Designing an antibody Fv against a phage protein from an unclassified Geobacter

The target, possibly a single domain of this protein: MDLLSQDNVDQFRAAMRSVTDTFHKSPVTLRRASGEEIDLLAGLKPDDQEDYSVVHGERYVRDAHSEMVERWVVSFNRDYLAAQGLMDPETGEPLINPDDWIVIKGKRFAIIELTDRGLFRGIPILLKLIVQR

The starting heavy and light chains, each numbered sequentially: VH: DVQLQESGPSLVKPSQTLSLTCSVTGDSSSIKSLSWIRKFPGNRLEYMGYVNSDGETSYNPSLKSRISITRDTSKNQYYLDLNSVTTEDTATYYCANLSNGYWGQGTLVTVSA VL: DIVLTQSPATLSVTPGNSVSLSCRASQSIRSYLHWYQQKSHESPRLLIKYASTLMSGIPSRFSGSGSGTDFTLSINSVETEDFGMYFCQQNLGSLVTFGGGTKLEIK

Backbone model:
Amino acid sequence: MDLLSQDNVDQFRAAMRSVTDTFHKSPVTLRRASGEEIDLLAGLKPDDQEDYSVVHGERYVRDAHSEMVERWVVSFNRDYLAAQGLMDPETGEPLINPDDWIVIKGKRFAIIELTDRGLFRGIPILLKLIVQR
Amino acid sequence: DVQLQESGPSLVKPSQTLSLTCSVTGDSSSIKSLSWIRKFPGNRLEYMGYVNSDGETSYNPSLKSRISITRDTSKNQYYLDLNSVTTEDTATYYCANLSNGYWGQGTLVTVSA
Amino acid sequence: DIVLTQSPATLSVTPGNSVSLSCRASQSIRSYLHWYQQKSHESPRLLIKYASTLMSGIPSRFSGSGSGTDFTLSINSVETEDFGMYFCQQNLGSLVTFGGGTKLEIK
């Protein structure tokens, strides 16, 4: 089986979409600097930095200035984002700006990293954000 | 099934405060933020600012010394106050939710002595 | 401020013909560009979000394209109900700006 064929890539994307539709159930809001707010469902997990603590059930990690901050990993399937109109169809670029905010349970988080993940033979399937408040 | 409606005076004297209300009816749960936009004679549109679901605001820098946008969640109402108006503030004022493309009908406010 | 320049200012067309309206940004706005129609005595109607995404209920004769600084709204086979003003709007940063508009009128 040629794992780089378009049919095999399409089959993998469909399988991953089914998986992420099942498990990406955490409500978040994408808040643009312009005031636009878009409700989304994400995969949400604590940032796995080594040095962290839990305060009032919330996770905090040490930043570059030795301060404790709250960090999360927010995951989206790229095809899910496309269905929300949040992928540029000409460039394949996500329409998520580093100046945008992610709101999680009423708390506003800055986006500090945005990376492609879940690659199948170099083809990205997931978009992962590291967010911090 | 969301409707936005502007209300307030149609005539305001120079140096006074222009105060407008935006009332949201229908499925108001889909409205998380509210913007004010005005259209001058000659069809020029100017974004004035917004208030978000947390009550935080952002204003056009050209207006920031004179503008206040607020909300009353219990009434599903949003307010625009523009201080120290001049005749150059004569415009049609719209409230809008830009995320979904919902706009009110607009209200003409004339600033004249 | 990001300036949006729309051209032409006025476009005269016979119904049934196709047209293209231009919006040019003073700096890259990626695909953070939206198109509105405003007819006389009406509020603006959102046609297209993010350069090319057609809003629900908008006829398929409308389409949008472009990225970066150059954007186009196309209307295939203009109908009499399409005449009016067309505005582009950008929201890349905190300051939303609008283009000056293109008036689409009957030839």

Every structure and binding effect described here is a computational prediction rather than a measurement.

Light Ser94, in CDR-L3, rests against the target's Ala33. Would you expect S94E to push affinity up or down? Neither direction, the prediction suggests. Glutamate still rests on Ala33 and finds no charged partner, while heavy Tyr47 loses its hydrogen bond to the backbone of target Ser34. The position seems to tolerate a longer side chain without profiting from it, and the starting design remains the running best.

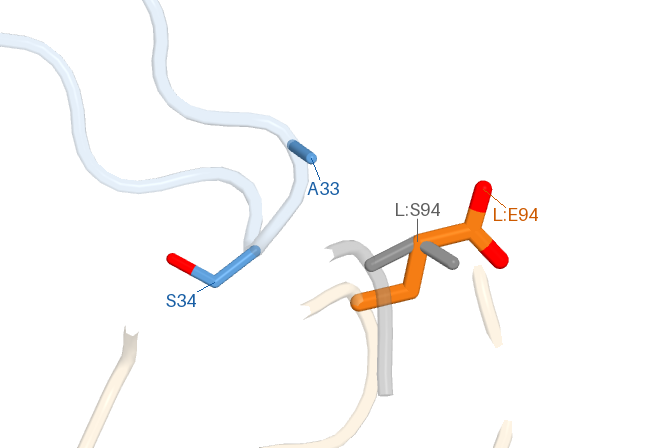
Light S94E beside target Ala33 and Ser34, with the old side chain in gray, the new one in orange and target residues in blue. Dashes in these pictures mark polar contacts in a single prediction; the text counts only contacts that most of the models share.

Light Arg30, in CDR-L1, hydrogen bonds to the backbone of target Pro94. What is the binding outcome of R30Y? A large predicted reduction. The variant cannot be placed reliably on the target, so its contacts are unknown. Arginine's flexible reach and positive charge probably suit this acidic loop better than a rigid, neutral ring does, and Arg30 stays.

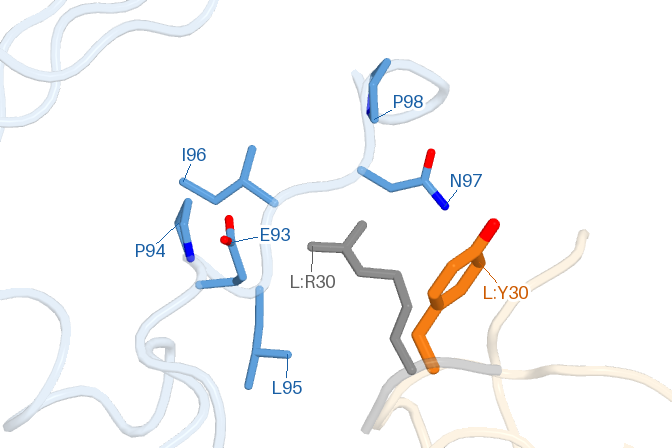
Light R30Y with the target stretch from Glu93 to Pro98.

Light Tyr32 lies against target Arg32 and Leu95, and hydrogen bonds both to that arginine and to the backbone of target Leu95, Ile96 and Asn97. After Y32A, does the binder bind more or less avidly? Far less avidly, by the prediction, and no dependable arrangement of the complex emerges. Alanine has neither the ring nor the hydroxyl, so the replacement likely removes an anchor linking a target strand to the neighboring loop. The tyrosine is kept.

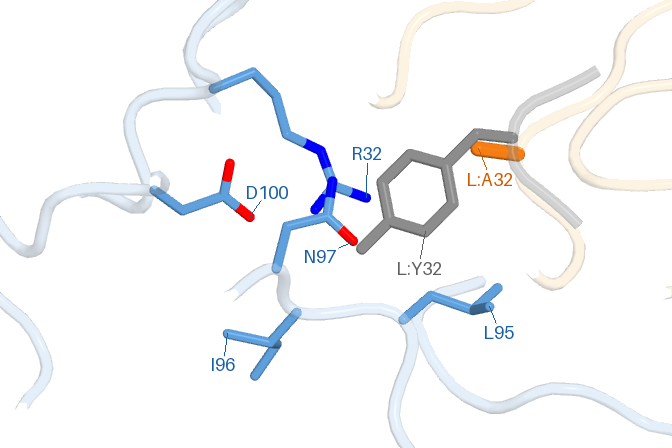
Light Y32A with target Arg32, Leu95, Ile96, Asn97 and Asp100.

Heavy Asp54, in CDR-H2, forms a salt bridge with target Arg31. Can you explain what D54T does to binding? It is predicted to impair binding severely, leaving the binder's position uncertain. Threonine can make hydrogen bonds but has no negative charge to offer the arginine, which is the likeliest reason. Asp54 remains.

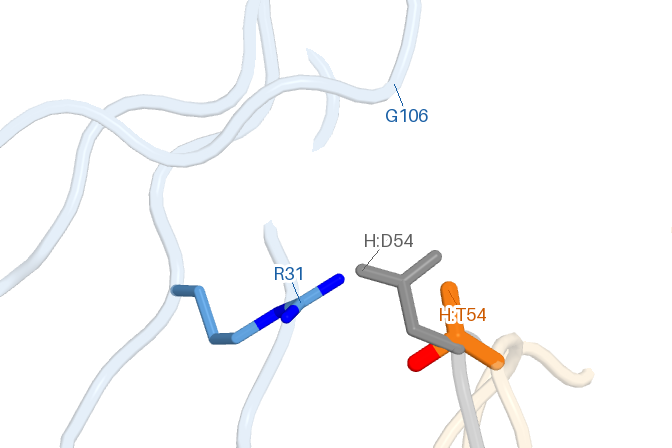
Heavy D54T near target Arg31 and Gly106.

Light Val96, in CDR-L3, only grazes target Ser34. Does the V96A variant hold on to the target more tightly? Seemingly not; its predicted grip loosens, and the modelled complex is too uncertain to inspect. So faint a contact does not explain the loss. This part of CDR-L3 commonly sits where the heavy and light chains meet, so valine may support the shape of the binding site. It is retained.

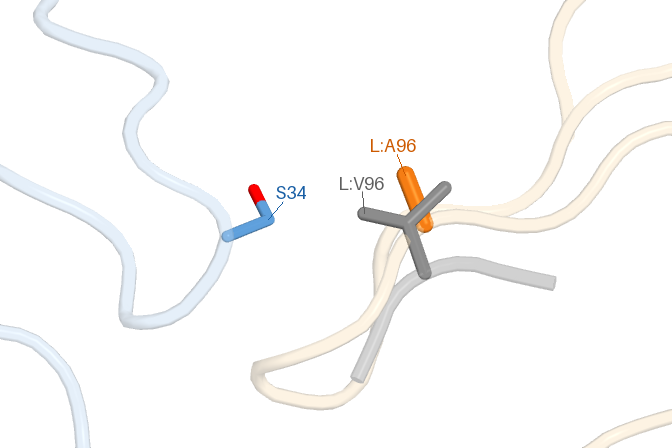
Light V96A next to target Ser34.

Heavy Glu56, in CDR-H2, makes salt bridges with target Arg31 and Arg108. Which way do you think E56V moves affinity? Down, in the prediction, with no trustworthy placement of the binder. A short hydrocarbon side chain cannot balance these arginines, so the missing charge is a plausible cause. The running best keeps its glutamate.

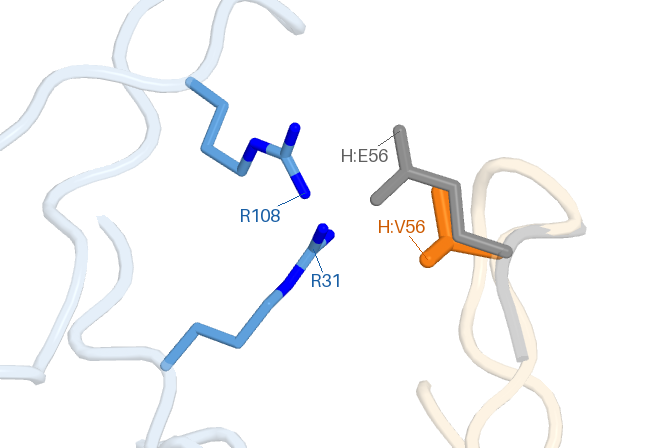
Heavy E56V with target Arg31 and Arg108.

Light Lys49, a framework residue, forms a salt bridge with target Glu36. What comes of K49N? No meaningful shift in predicted binding. Asparagine makes no lasting contact with the target, so the bridge appears dispensable, perhaps because light Tyr50 and light Asn91 also hydrogen bond to Glu36 in the running best. With nothing gained, the replacement is not carried forward.

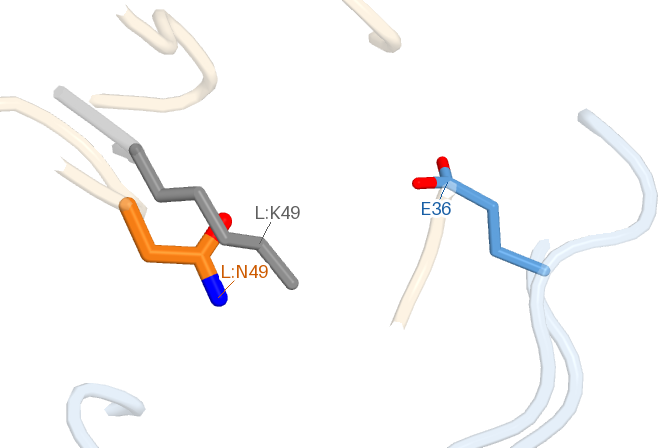
Light K49N near target Glu36.

Heavy Ser33, in CDR-H1, hydrogen bonds to the backbone of target Gly35. After S33Y, is binding more avid or less? Apparently neither; computed binding looks unchanged. The ring lies along target Gly35, Glu36 and Glu37, but the serine's hydrogen bond disappears, as does the one from heavy Tyr47 to the backbone of target Ser34. New packing may roughly offset the lost bonds, and the serine stays.

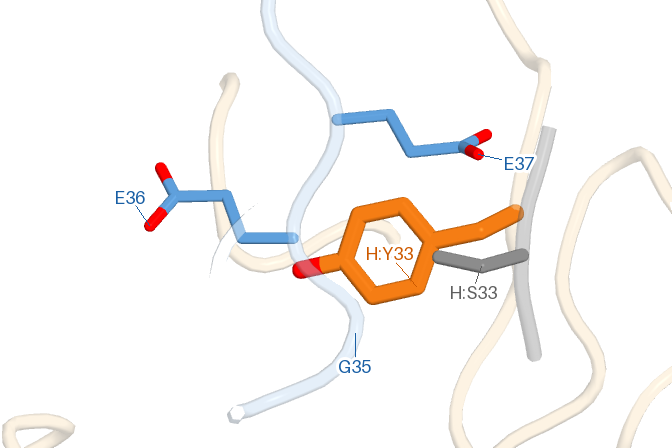
Heavy S33Y alongside target Gly35, Glu36 and Glu37.

Light Asn91, in CDR-L3, hydrogen bonds to target Glu36. What does N91K do to binding? It sharply impairs predicted binding, and the variant finds no convincing position on the target. Lysine might seem a natural partner for glutamate, but target Arg32 is also close. A long, positive side chain may be crowded or repelled where a compact, neutral amide fits, so Asn91 is kept.

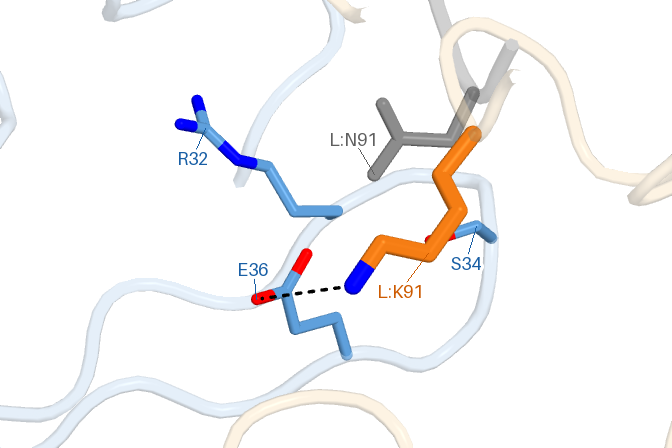
Light N91K among target Arg32, Ser34 and Glu36.

Light Ser31, in CDR-L1, hydrogen bonds to target Asp88. Does the S31A variant grip the target more tightly? Seemingly yes; predicted binding improves. Alanine gives up the hydrogen bond and nestles against target Asp88 and Leu95. A surface hydrogen bond competes with water and can be worth little, whereas a methyl group probably suits the neighboring leucine. This variant becomes the running best.

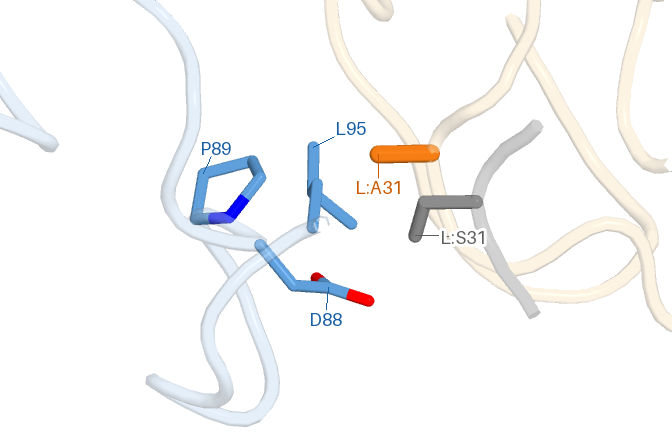
Light S31A with target Asp88, Pro89 and Leu95.

In this running best, heavy Glu56 makes its salt bridge with target Arg108. Would you say E56D raises affinity or lowers it? Neither, it seems from the prediction. Aspartate keeps the bridge to Arg108 despite its shorter reach. Set beside the valine result, this suggests that negative charge matters more here than exact length. The running best is unchanged.

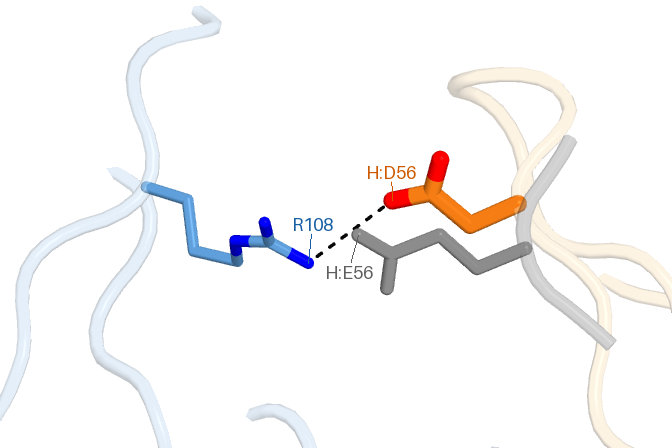
Heavy E56D facing target Arg108.

Light Ala31 now sits against target Asp88 and Leu95. What is the binding outcome of A31K? A predicted reduction. Lysine keeps that packing and even adds a salt bridge to Asp88, but light Ser67 loses its hydrogen bond to the same aspartate and its contact with target Glu90. The longer side chain may disturb its neighbor's fit by more than the bridge repays. Alanine, predicted to outdo both serine and lysine, stays.

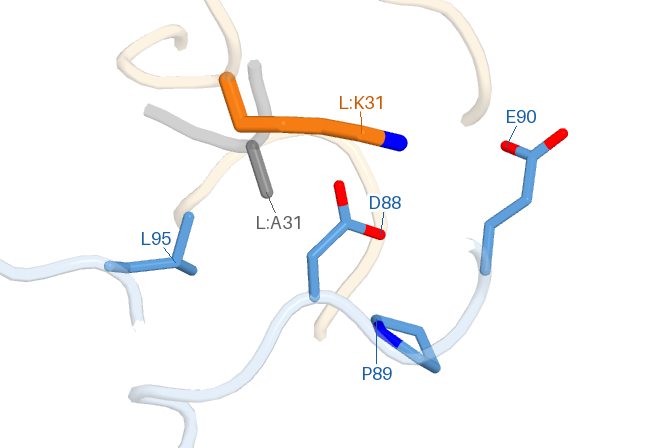
Light A31K with target Asp88, Pro89, Glu90 and Leu95.

Heavy Asn52, in CDR-H2, just brushes target Arg31. After N52F, does the binder bind more or less avidly? More avidly, according to the prediction. The ring settles against target Arg31, Gly35 and Glu37. Heavy Ser53 loses its hydrogen bond to Arg31, but heavy Tyr50 gains packing on target Ala33, light Asn91 gains packing on target Ser34, and the backbone of light Leu92 bonds to target Asn97. Phenylalanine likely fills underused space, since glycine leaves room for a ring and arginine pairs well with an aromatic face. The variant, which also carries light S31A, becomes the running best.

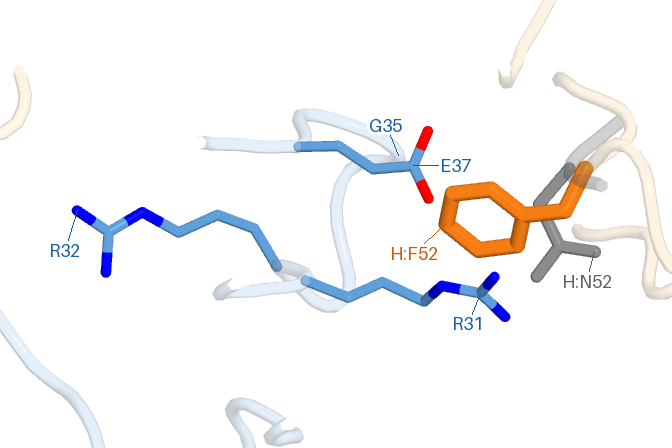
Heavy N52F with target Arg31, Arg32, Gly35 and Glu37.

Heavy Ile31, in CDR-H1, has no persistent contact with the target. How does I31V affect binding? It leaves predicted binding essentially unchanged. Valine makes no regular contact either, and trimming a methyl group away from the interface probably alters little. The isoleucine is retained.

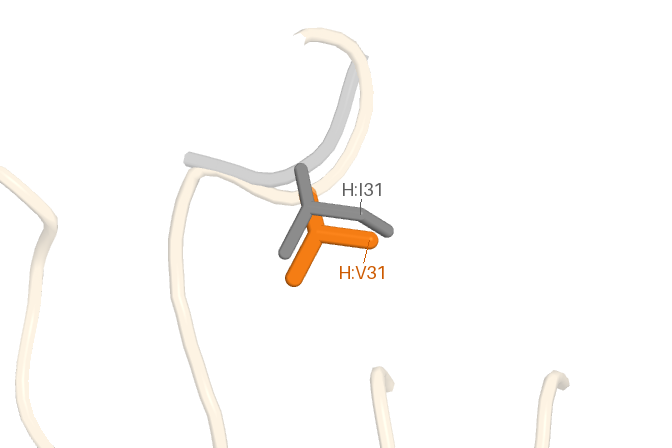
Heavy I31V, with no target residue near enough to be drawn.

Light Tyr50, in CDR-L2, hydrogen bonds to target Arg32 and Glu36 and lies against both, as well as target Ile38, Leu86 and Leu95. Does the Y50I variant hold the target more tightly? Seemingly not; the predicted grip weakens. Isoleucine reaches only Leu95. The backbones of light Asn91 and Leu92 pick up hydrogen bonds to target Arg32, but light Tyr32 loses its own. Heavy Tyr50 also comes off target Ala33, and the backbone of light Gly66 no longer bonds to target Glu90. This mixed polar and greasy patch seems to need both the ring and the hydroxyl, so the tyrosine stays.

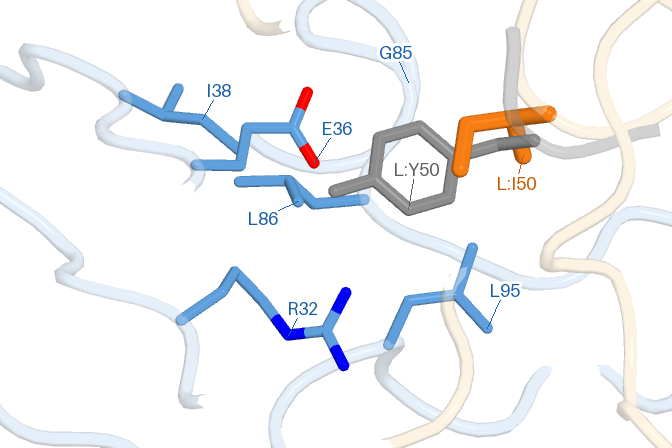
Light Y50I with target Arg32, Glu36, Ile38, Gly85, Leu86 and Leu95.

The best design overall carries light S31A and heavy N52F. It is predicted to bind far better than the starting design, although its modelled interface is only moderately certain.

Its sequence is: VH: DVQLQESGPSLVKPSQTLSLTCSVTGDSSSIKSLSWIRKFPGNRLEYMGYVFSDGETSYNPSLKSRISITRDTSKNQYYLDLNSVTTEDTATYYCANLSNGYWGQGTLVTVSA VL: DIVLTQSPATLSVTPGNSVSLSCRASQSIRAYLHWYQQKSHESPRLLIKYASTLMSGIPSRFSGSGSGTDFTLSINSVETEDFGMYFCQQNLGSLVTFGGGTKLEIK

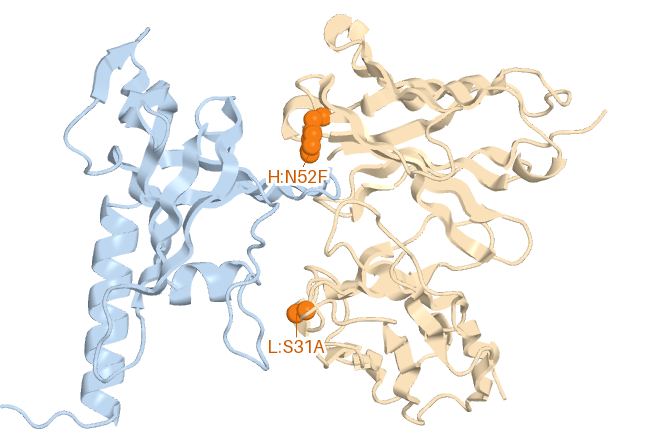
The whole final complex, with the target in pale blue, the binder in pale orange and the side chains that differ from the start as orange spheres.

The predictions favor a binder that grips the target's strands and turn from Arg31 to Asp39, together with the loop from Leu86 to Asn97. Around target Arg32 and Leu95, they favor tyrosines at light 32 and light 50, which both pack and hydrogen bond. Along the acidic loop, they favor arginine at light 30 and a small, nonpolar alanine at light 31. Target Glu36 is best met by a compact, neutral asparagine at light 91, with valine kept nearby at light 96. On the heavy side, target Arg31 and Arg108 call for aspartate at heavy 54 and either acidic residue at heavy 56, while phenylalanine at heavy 52 covers the surface beside target Gly35.

Light 49, light 94, heavy 31 and heavy 33 tolerate the replacements tried without predicted benefit. The predictions argue against shrinking the light-chain tyrosines or light Val96, neutralizing the CDR-H2 acids, trading light Arg30 for a ring, or putting lysine at light 31 or light 91 merely because a target acid is close.